A methionine sat at the heart of this site, its greasy side chain flanked by a glutamate one helical turn away on either side. It belonged to an acyl carrier protein from Paracoccaceae, and the binder was an antibody Fv. All structures and binding outcomes here were computed predictions, and none was measured.

Target sequence: MPEVEHTLRNLTAKILSVESDRISREASFAEGLGIDSLDSVELQMAYEEAFEIEITDSDAGRLVTFGQAVDHVRSLLAAQGPSSPEGEERTAA

Starting binder: VH: EVQLVESGAEVKKPGSSVKVSCMASGGSSDKSLFSWVRQAPGQGLEWMGGIIRSKDLTNYAQKFQGRVTITADASTSTVYMELSSLRSEDTAVYYCARYRIRFTQFSVVPTEAVWGQGTTVTVSS VL: QSALTQPASLSGSPGQSITISCSGSSSDIGGFYGVSWYQQHPGKAPKLIIYDDSKRPSGVSDRLSGSKSGTTASLTISGLQAEDEADYYCSSWESFLNFVFGGGTKLTVL

Predicted complex (target, then binder):
């Protein structure tokens, strides 16, 4: 969804102090954006809080690119239905 | 509601180590950050380091890097801070604090702070 | 010691308003992370009184307000009372999970 990708891109740009246009769907978190373990946790928690979702540690380890993170968040929101999601959340890097 | 209870006062010799515990009650799975802050007599607050238990993530103030270790034991809901190679300047009250981390579109904020009662550590020969 | 600069002491009379300043760099005060304020009475643990620049935790008096302009954060206490006599610290994150504290301000109510 455009709103999910836009929100995630803005959070990522703010947290990493980079221009939004550097955060393409193909951008890899480790290699392209250069995040470390501290950044990974910050991003994961921000994503979870923004959408009131939980990203499991197992799933987080598989999210290599920004686009993968966007698609995963969309998948989690779709599984919860159109109403407001509630519960504990974790995000990936 | 979270309550933090720290271990009792300690008297230590220079060159030794101290391990202070901080037991959290009333809390369960959460996005909690635990922070250790010390305060020498008549001085201000000094952040030492912190841990996010659910992520096994620690970070330390540069001043204490290499001397401080923060760990957690989920089975007992306890966080520990160990400071090694003690010297007289380490005489202080050591506080633990627990925060919930919130993200807004404009900032990341630590909220809902709860502080322990403080543990006095005296380093003298 | 601290990237955040506060006056060492301030005083005011009961009923007056007083403002405590906290100055830092654009990365400490003017950056992404919000500013917090703590009140500490003698022999007690600090208490969070302001977070995210201006928000009050539940149970904190509306006589206490926070604001930020440029690289200066401010804590204002209106209607000073004896119980406001305490040490006050500003705090921010330089980076995620990396707290910094101001040097503290001793407030005396005369």

Binder residues are marked HC (heavy chain) or LC (light chain) and numbered sequentially along each chain; unmarked residues belong to the target. Each design was built on, and compared with, the best one so far, called the parent.

The first design was HC Arg102→Lys + LC Phe96→Tyr. The arginine, in CDR-H3, formed a salt bridge with Glu49, and the phenylalanine, in CDR-L3, rested on Val41 and Glu42. This variant was predicted to bind far less tightly than the parent. It yielded no reliable pose, leaving open whether the shorter cation or the added hydroxyl was responsible.

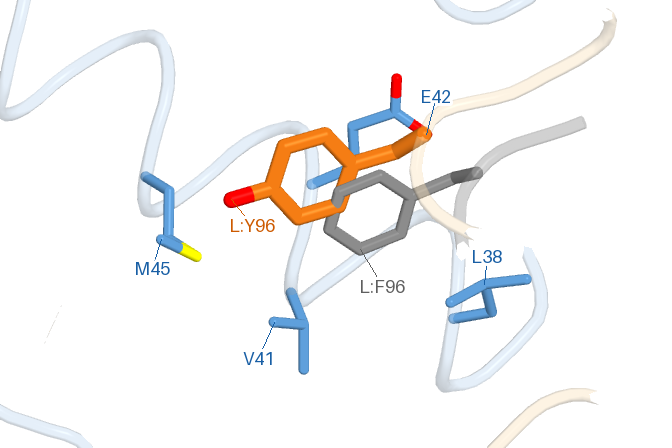
LC Phe96→Tyr near Leu38, Val41, Glu42 and Met45, with the old side chain gray, the new one orange and target residues blue. Only one of the repeated predictions is pictured each time, with dashes for its possible hydrogen bonds; the text follows the consensus of the predictions, so the two can differ.

In HC Ile52→Val + HC Ile101→Leu, both original isoleucines lay by Met45, the first grazing it from CDR-H2 and the second packing against it. The design performed like the parent in the predictions, and the parent was retained. Both new side chains met Met45, but the pose shifted and HC Phe103 left Glu42, so gains and losses may have cancelled.

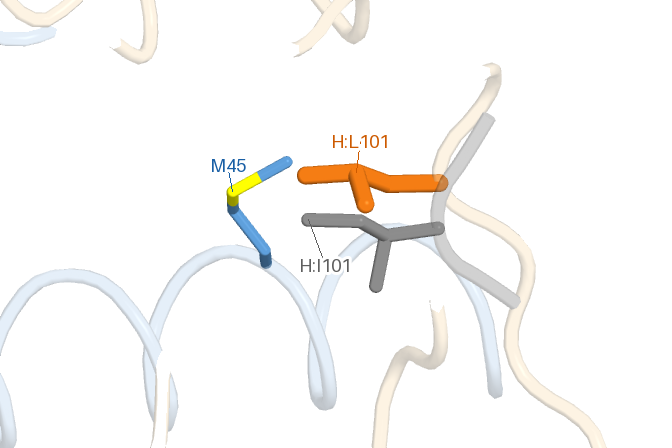
HC Ile101→Leu beside Met45.

HC Arg102→Asp reversed the charge of the residue paired with Glu49. With this replacement, predicted binding improved greatly, and the design became the parent. The aspartate sat near a like charge, so its own contacts did not explain the gain. Elsewhere, HC Phe106 settled onto Leu11 and Lys14 and HC Lys31 bridged to Glu48, while HC Asn59 lost Leu38 and HC Phe103 lost Glu42. Removing the long arginine may have let CDR-H3 seat itself better.

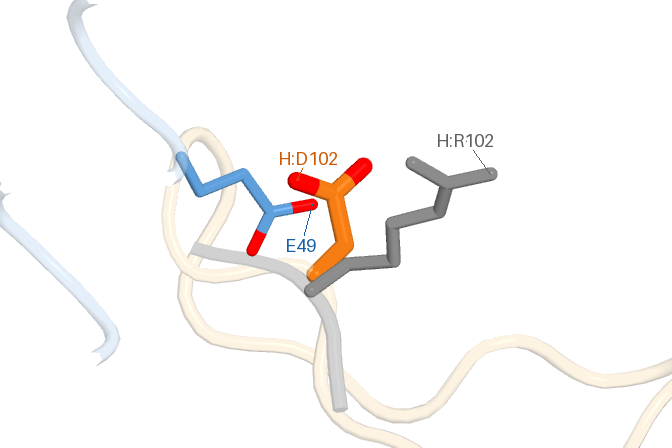
HC Arg102→Asp beside Glu49.

HC Lys55→His + LC Phe96→His replaced a CDR-H2 lysine that lay on Val41 and bridged to Asp57, and a ring that now covered Leu38, Val41 and Glu42. The variant was expected to bind much more weakly than the parent. HC His55 touched Val41 and Met45 without the salt bridge. LC His96 kept Leu38 and made a backbone hydrogen bond to Glu42, but LC Tyr33 lost its own bond to that glutamate. New contacts apparently could not offset the lost pairings and reduced nonpolar cover.

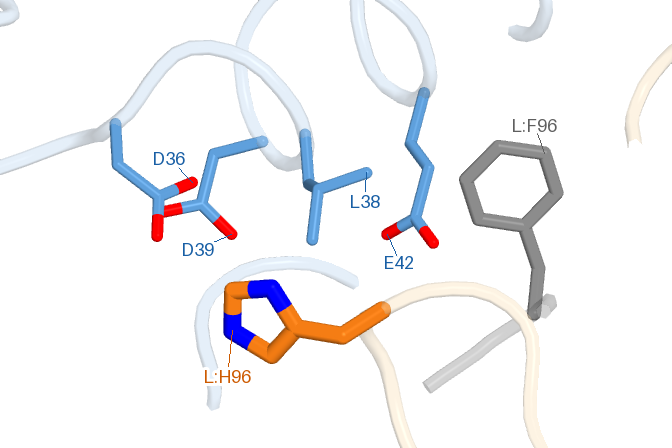
LC Phe96→His near Asp36, Leu38, Asp39 and Glu42, with the old binder laid onto the new pose.

LC Phe96→Ile changed only the ring over Leu38, Val41 and Glu42. The design underperformed the parent in the modelling. Isoleucine touched Glu42 alone, suggesting that hydrophobicity was not enough without the reach to cover the other two.

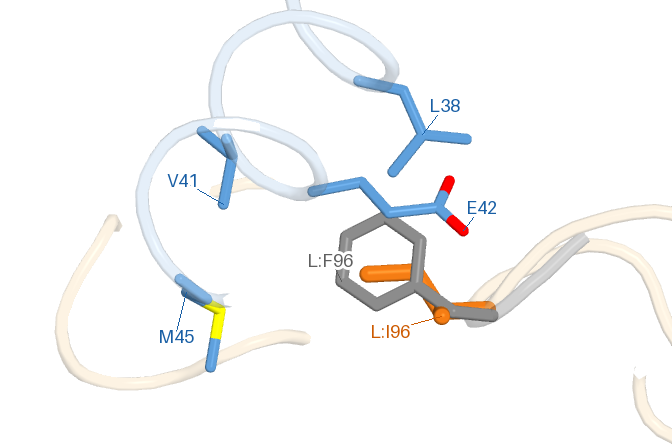
LC Phe96→Ile with Leu38, Val41, Glu42 and Met45.

Next came HC Phe103→Trp + LC Tyr33→Leu. The phenylalanine lay across Met45, Ala46 and Glu49, with a backbone hydrogen bond to the last, while the CDR-L1 tyrosine leaned on Glu42 and hydrogen-bonded to it. Once both were replaced, predicted binding fell sharply. No dependable pose emerged. Tryptophan may have been too bulky, and leucine could not supply the tyrosine's hydrogen bond.

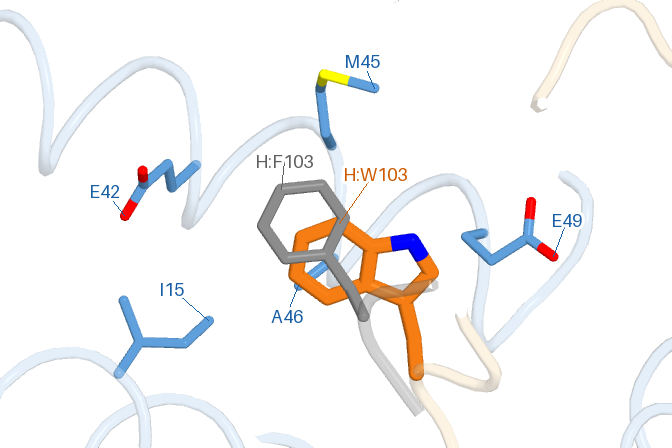
HC Phe103→Trp with Ile15, Glu42, Met45, Ala46 and Glu49.

LC Tyr33→Lys + LC Leu97→Phe exchanged the same Glu42 partner, along with a leucine that sat against Leu38. This variant was computed to bind far less tightly than the parent, and its pose was uncertain. Lysine could in principle pair with a glutamate, but losing the tyrosine ring or crowding Leu38 may have mattered more.

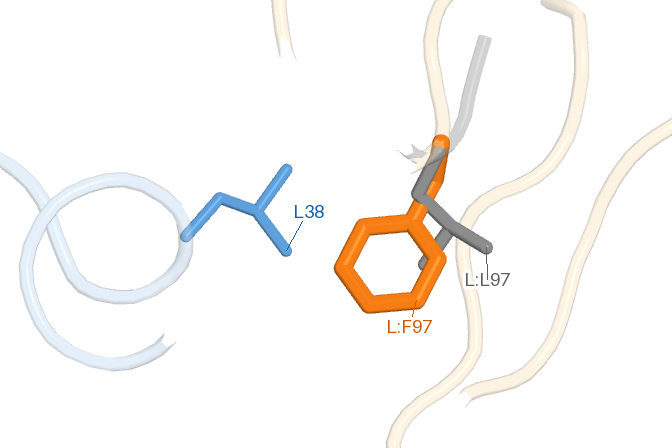
LC Leu97→Phe beside Leu38.

HC Phe103→Tyr + HC Phe106→Trp enlarged two CDR-H3 rings, one on Met45, Ala46 and Glu49, the other on Leu11, Lys14 and Ile15. In the predictions, the design fell short of the parent. The tryptophan kept the same partners. The tyrosine reached Ile15 and hydrogen-bonded to Glu42 but gave up Met45, possibly a poor trade, though the tryptophan's bulk could also have contributed.

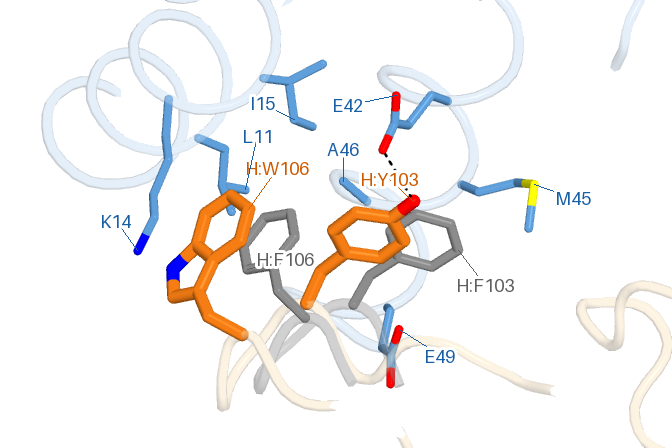
HC Phe103→Tyr + HC Phe106→Trp with Leu11, Lys14, Ile15, Glu42, Met45, Ala46 and Glu49.

HC Lys55→Asp + HC Phe106→Ala altered the lysine bridging to Asp57 and the ring on Leu11, Lys14 and Ile15. When these went into the parent, modelled binding declined steeply. The binder could not be placed with confidence. Facing Asp57 with another acid and stripping away a large hydrophobic contact were both plausible causes.

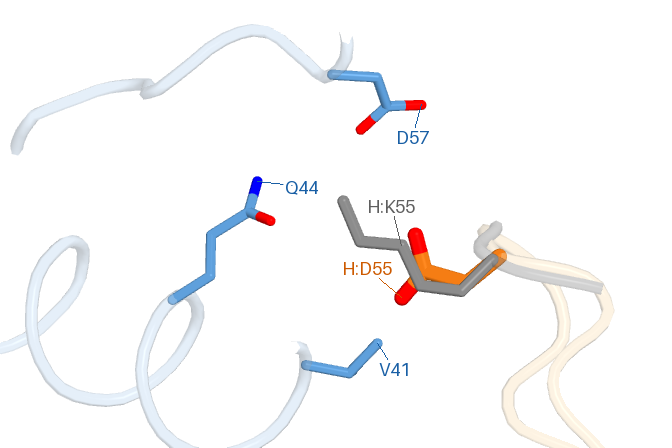
HC Lys55→Asp with Val41, Gln44 and Asp57.

LC Phe32→Pro + LC Phe96→Met removed two rings, one from CDR-L1 on Lys14 and Ile15, the other on Leu38, Val41 and Glu42. The variant was predicted to bind more tightly and became the parent. Proline kept only Lys14, while methionine kept all three partners, added Met45 and made a backbone hydrogen bond to Glu42. HC Lys55 also reached Met45, although HC Lys31 lost Glu48. A long, flexible chain may have followed the helix better than a ring, but the proline's share could not be separated.

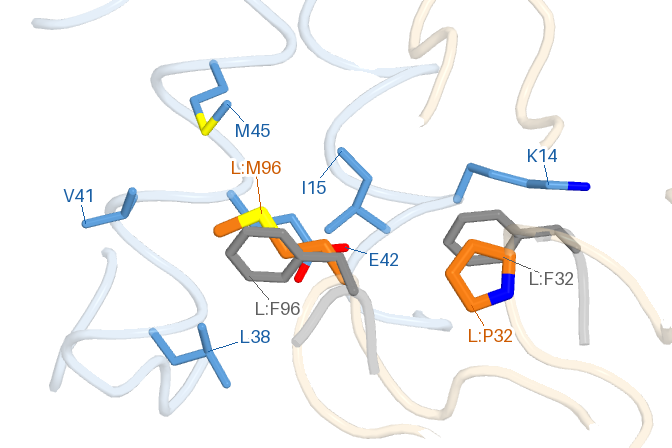
LC Phe32→Pro + LC Phe96→Met with Lys14, Ile15, Leu38, Val41, Glu42 and Met45.

HC Phe103→Met + LC Leu97→Pro replaced the ring on Met45, Ala46 and Glu49 and the leucine on Leu38. The design ranked below the parent for predicted binding. Methionine preserved the ring's contacts, but proline only brushed Leu38, and neighbouring LC Met96 came away from Leu38 and Val41. That pointed to a disturbed CDR-L3, without clearing the other replacement.

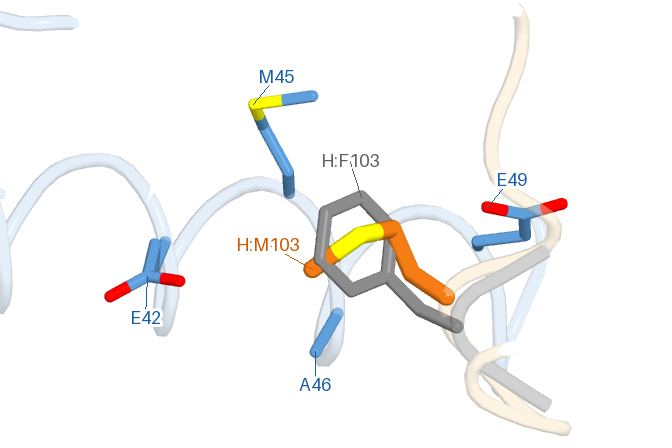
HC Phe103→Met with Glu42, Met45, Ala46 and Glu49.

HC Ser28→Thr + HC Phe106→Asp involved a CDR-H1 serine with no stable target contact and the ring covering Leu11, Lys14 and Ile15. With the pair introduced, computed binding dropped markedly. The pose moved, the threonine found no lasting partner, and the aspartate scarcely reached Lys14. A short, charged side chain was probably a poor substitute on this largely nonpolar patch.

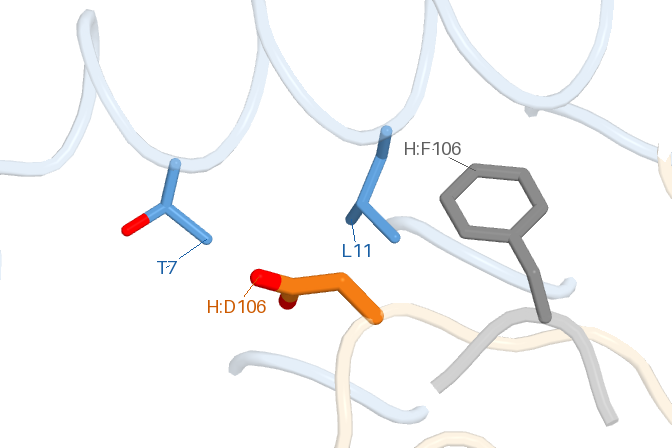
HC Phe106→Asp near Thr7 and Leu11, with the old binder laid onto the new pose.

In HC Leu57→Val + HC Ile101→Asp, the CDR-H2 leucine had rested on Leu38 and Val41, and the isoleucine by now only skimmed Glu49. The variant was expected to bind much less tightly than the parent. No trustworthy pose was found. Valine may have been too short, or a second aspartate near Glu49 too repulsive.

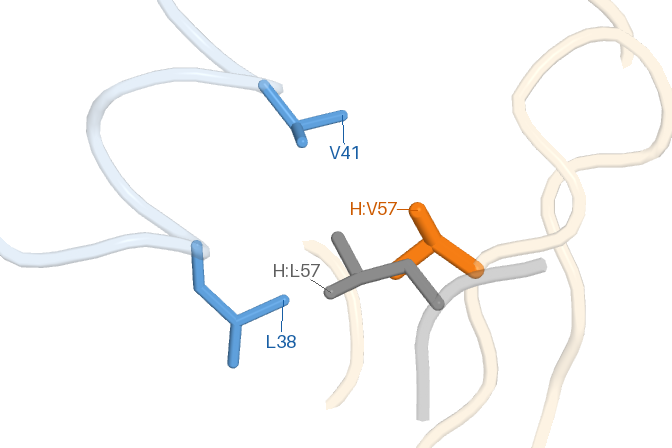
HC Leu57→Val with Leu38 and Val41.

HC Ile52→Leu + HC Val108→Ile changed the isoleucine grazing Met45 and a CDR-H3 valine with no consistent target contact. The design outperformed the parent in the predictions and took its place. Leucine packed against Met45, which HC Lys31 also touched as HC Lys55 withdrew; HC Ile108 still had no steady partner. Leucine's shape may have fitted better, but valine here had also reached Met45 without a net gain, so an indirect effect of HC Ile108 remained possible.

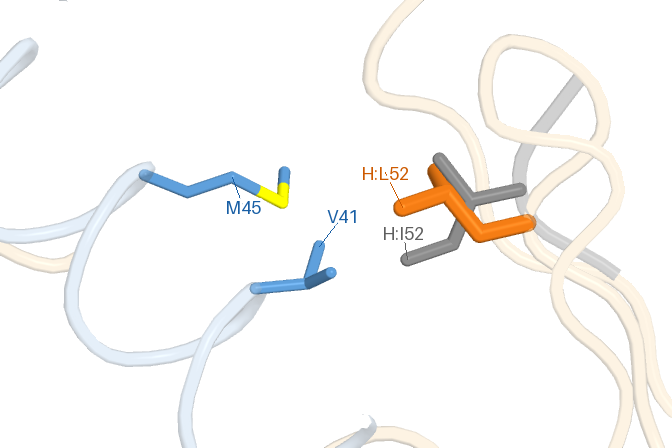
HC Ile52→Leu with Val41 and Met45.

HC Phe106→Asp + LC Pro32→Ala replaced the ring on Leu11, Lys14 and Ile15 and the proline on Lys14. When they were introduced, predicted binding declined. Alanine held Lys14, and the aspartate made just a backbone hydrogen bond to it. HC Gln105 picked up Thr7 and Ala50, but other heavy-chain contacts with Glu42, Met45 and Glu49 disappeared. Losing the ring again seemed the likelier cause.

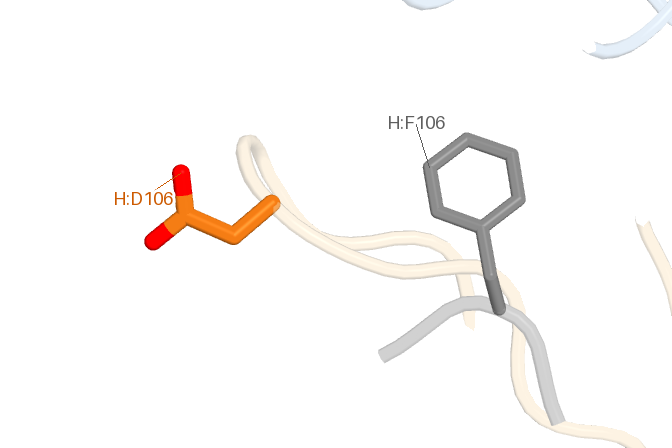
HC Phe106→Asp, with the old binder laid onto the new pose and no target residue close enough to draw.

The best design overall carried HC Ile52→Leu + HC Arg102→Asp + HC Val108→Ile + LC Phe32→Pro + LC Phe96→Met. It had a confidently modelled interface and was predicted to bind far better than the starting antibody.

Final binder: VH: EVQLVESGAEVKKPGSSVKVSCMASGGSSDKSLFSWVRQAPGQGLEWMGGILRSKDLTNYAQKFQGRVTITADASTSTVYMELSSLRSEDTAVYYCARYRIDFTQFSIVPTEAVWGQGTTVTVSS VL: QSALTQPASLSGSPGQSITISCSGSSSDIGGPYGVSWYQQHPGKAPKLIIYDDSKRPSGVSDRLSGSKSGTTASLTISGLQAEDEADYYCSSWESMLNFVFGGGTKLTVL

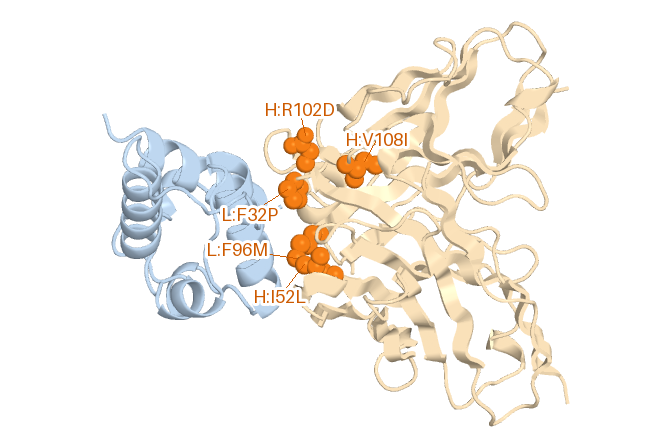
The whole final complex, with the target pale blue, the binder pale orange and side chains that differ from the start as orange spheres.

The predictions favored nonpolar cover of the helical face around Met45: HC Leu52 and HC Phe103 on the methionine, HC Leu57 and LC Leu97 on Leu38, and a far-reaching LC Met96 from Leu38 to Met45. HC Phe106 covered a second patch at Leu11, Lys14 and Ile15. The favored polar partners were HC Lys55 for Asp57 and LC Tyr33 for Glu42, although these, like most positions, were only changed in pairs.

Designs fared worse in the modelling with larger rings at HC 103, small or acidic residues at HC 106, and isoleucine or polar rings at LC 96. Charge matching alone was an unreliable guide: at HC 102, the predictions strongly preferred a short aspartate to the arginine that had paired with Glu49.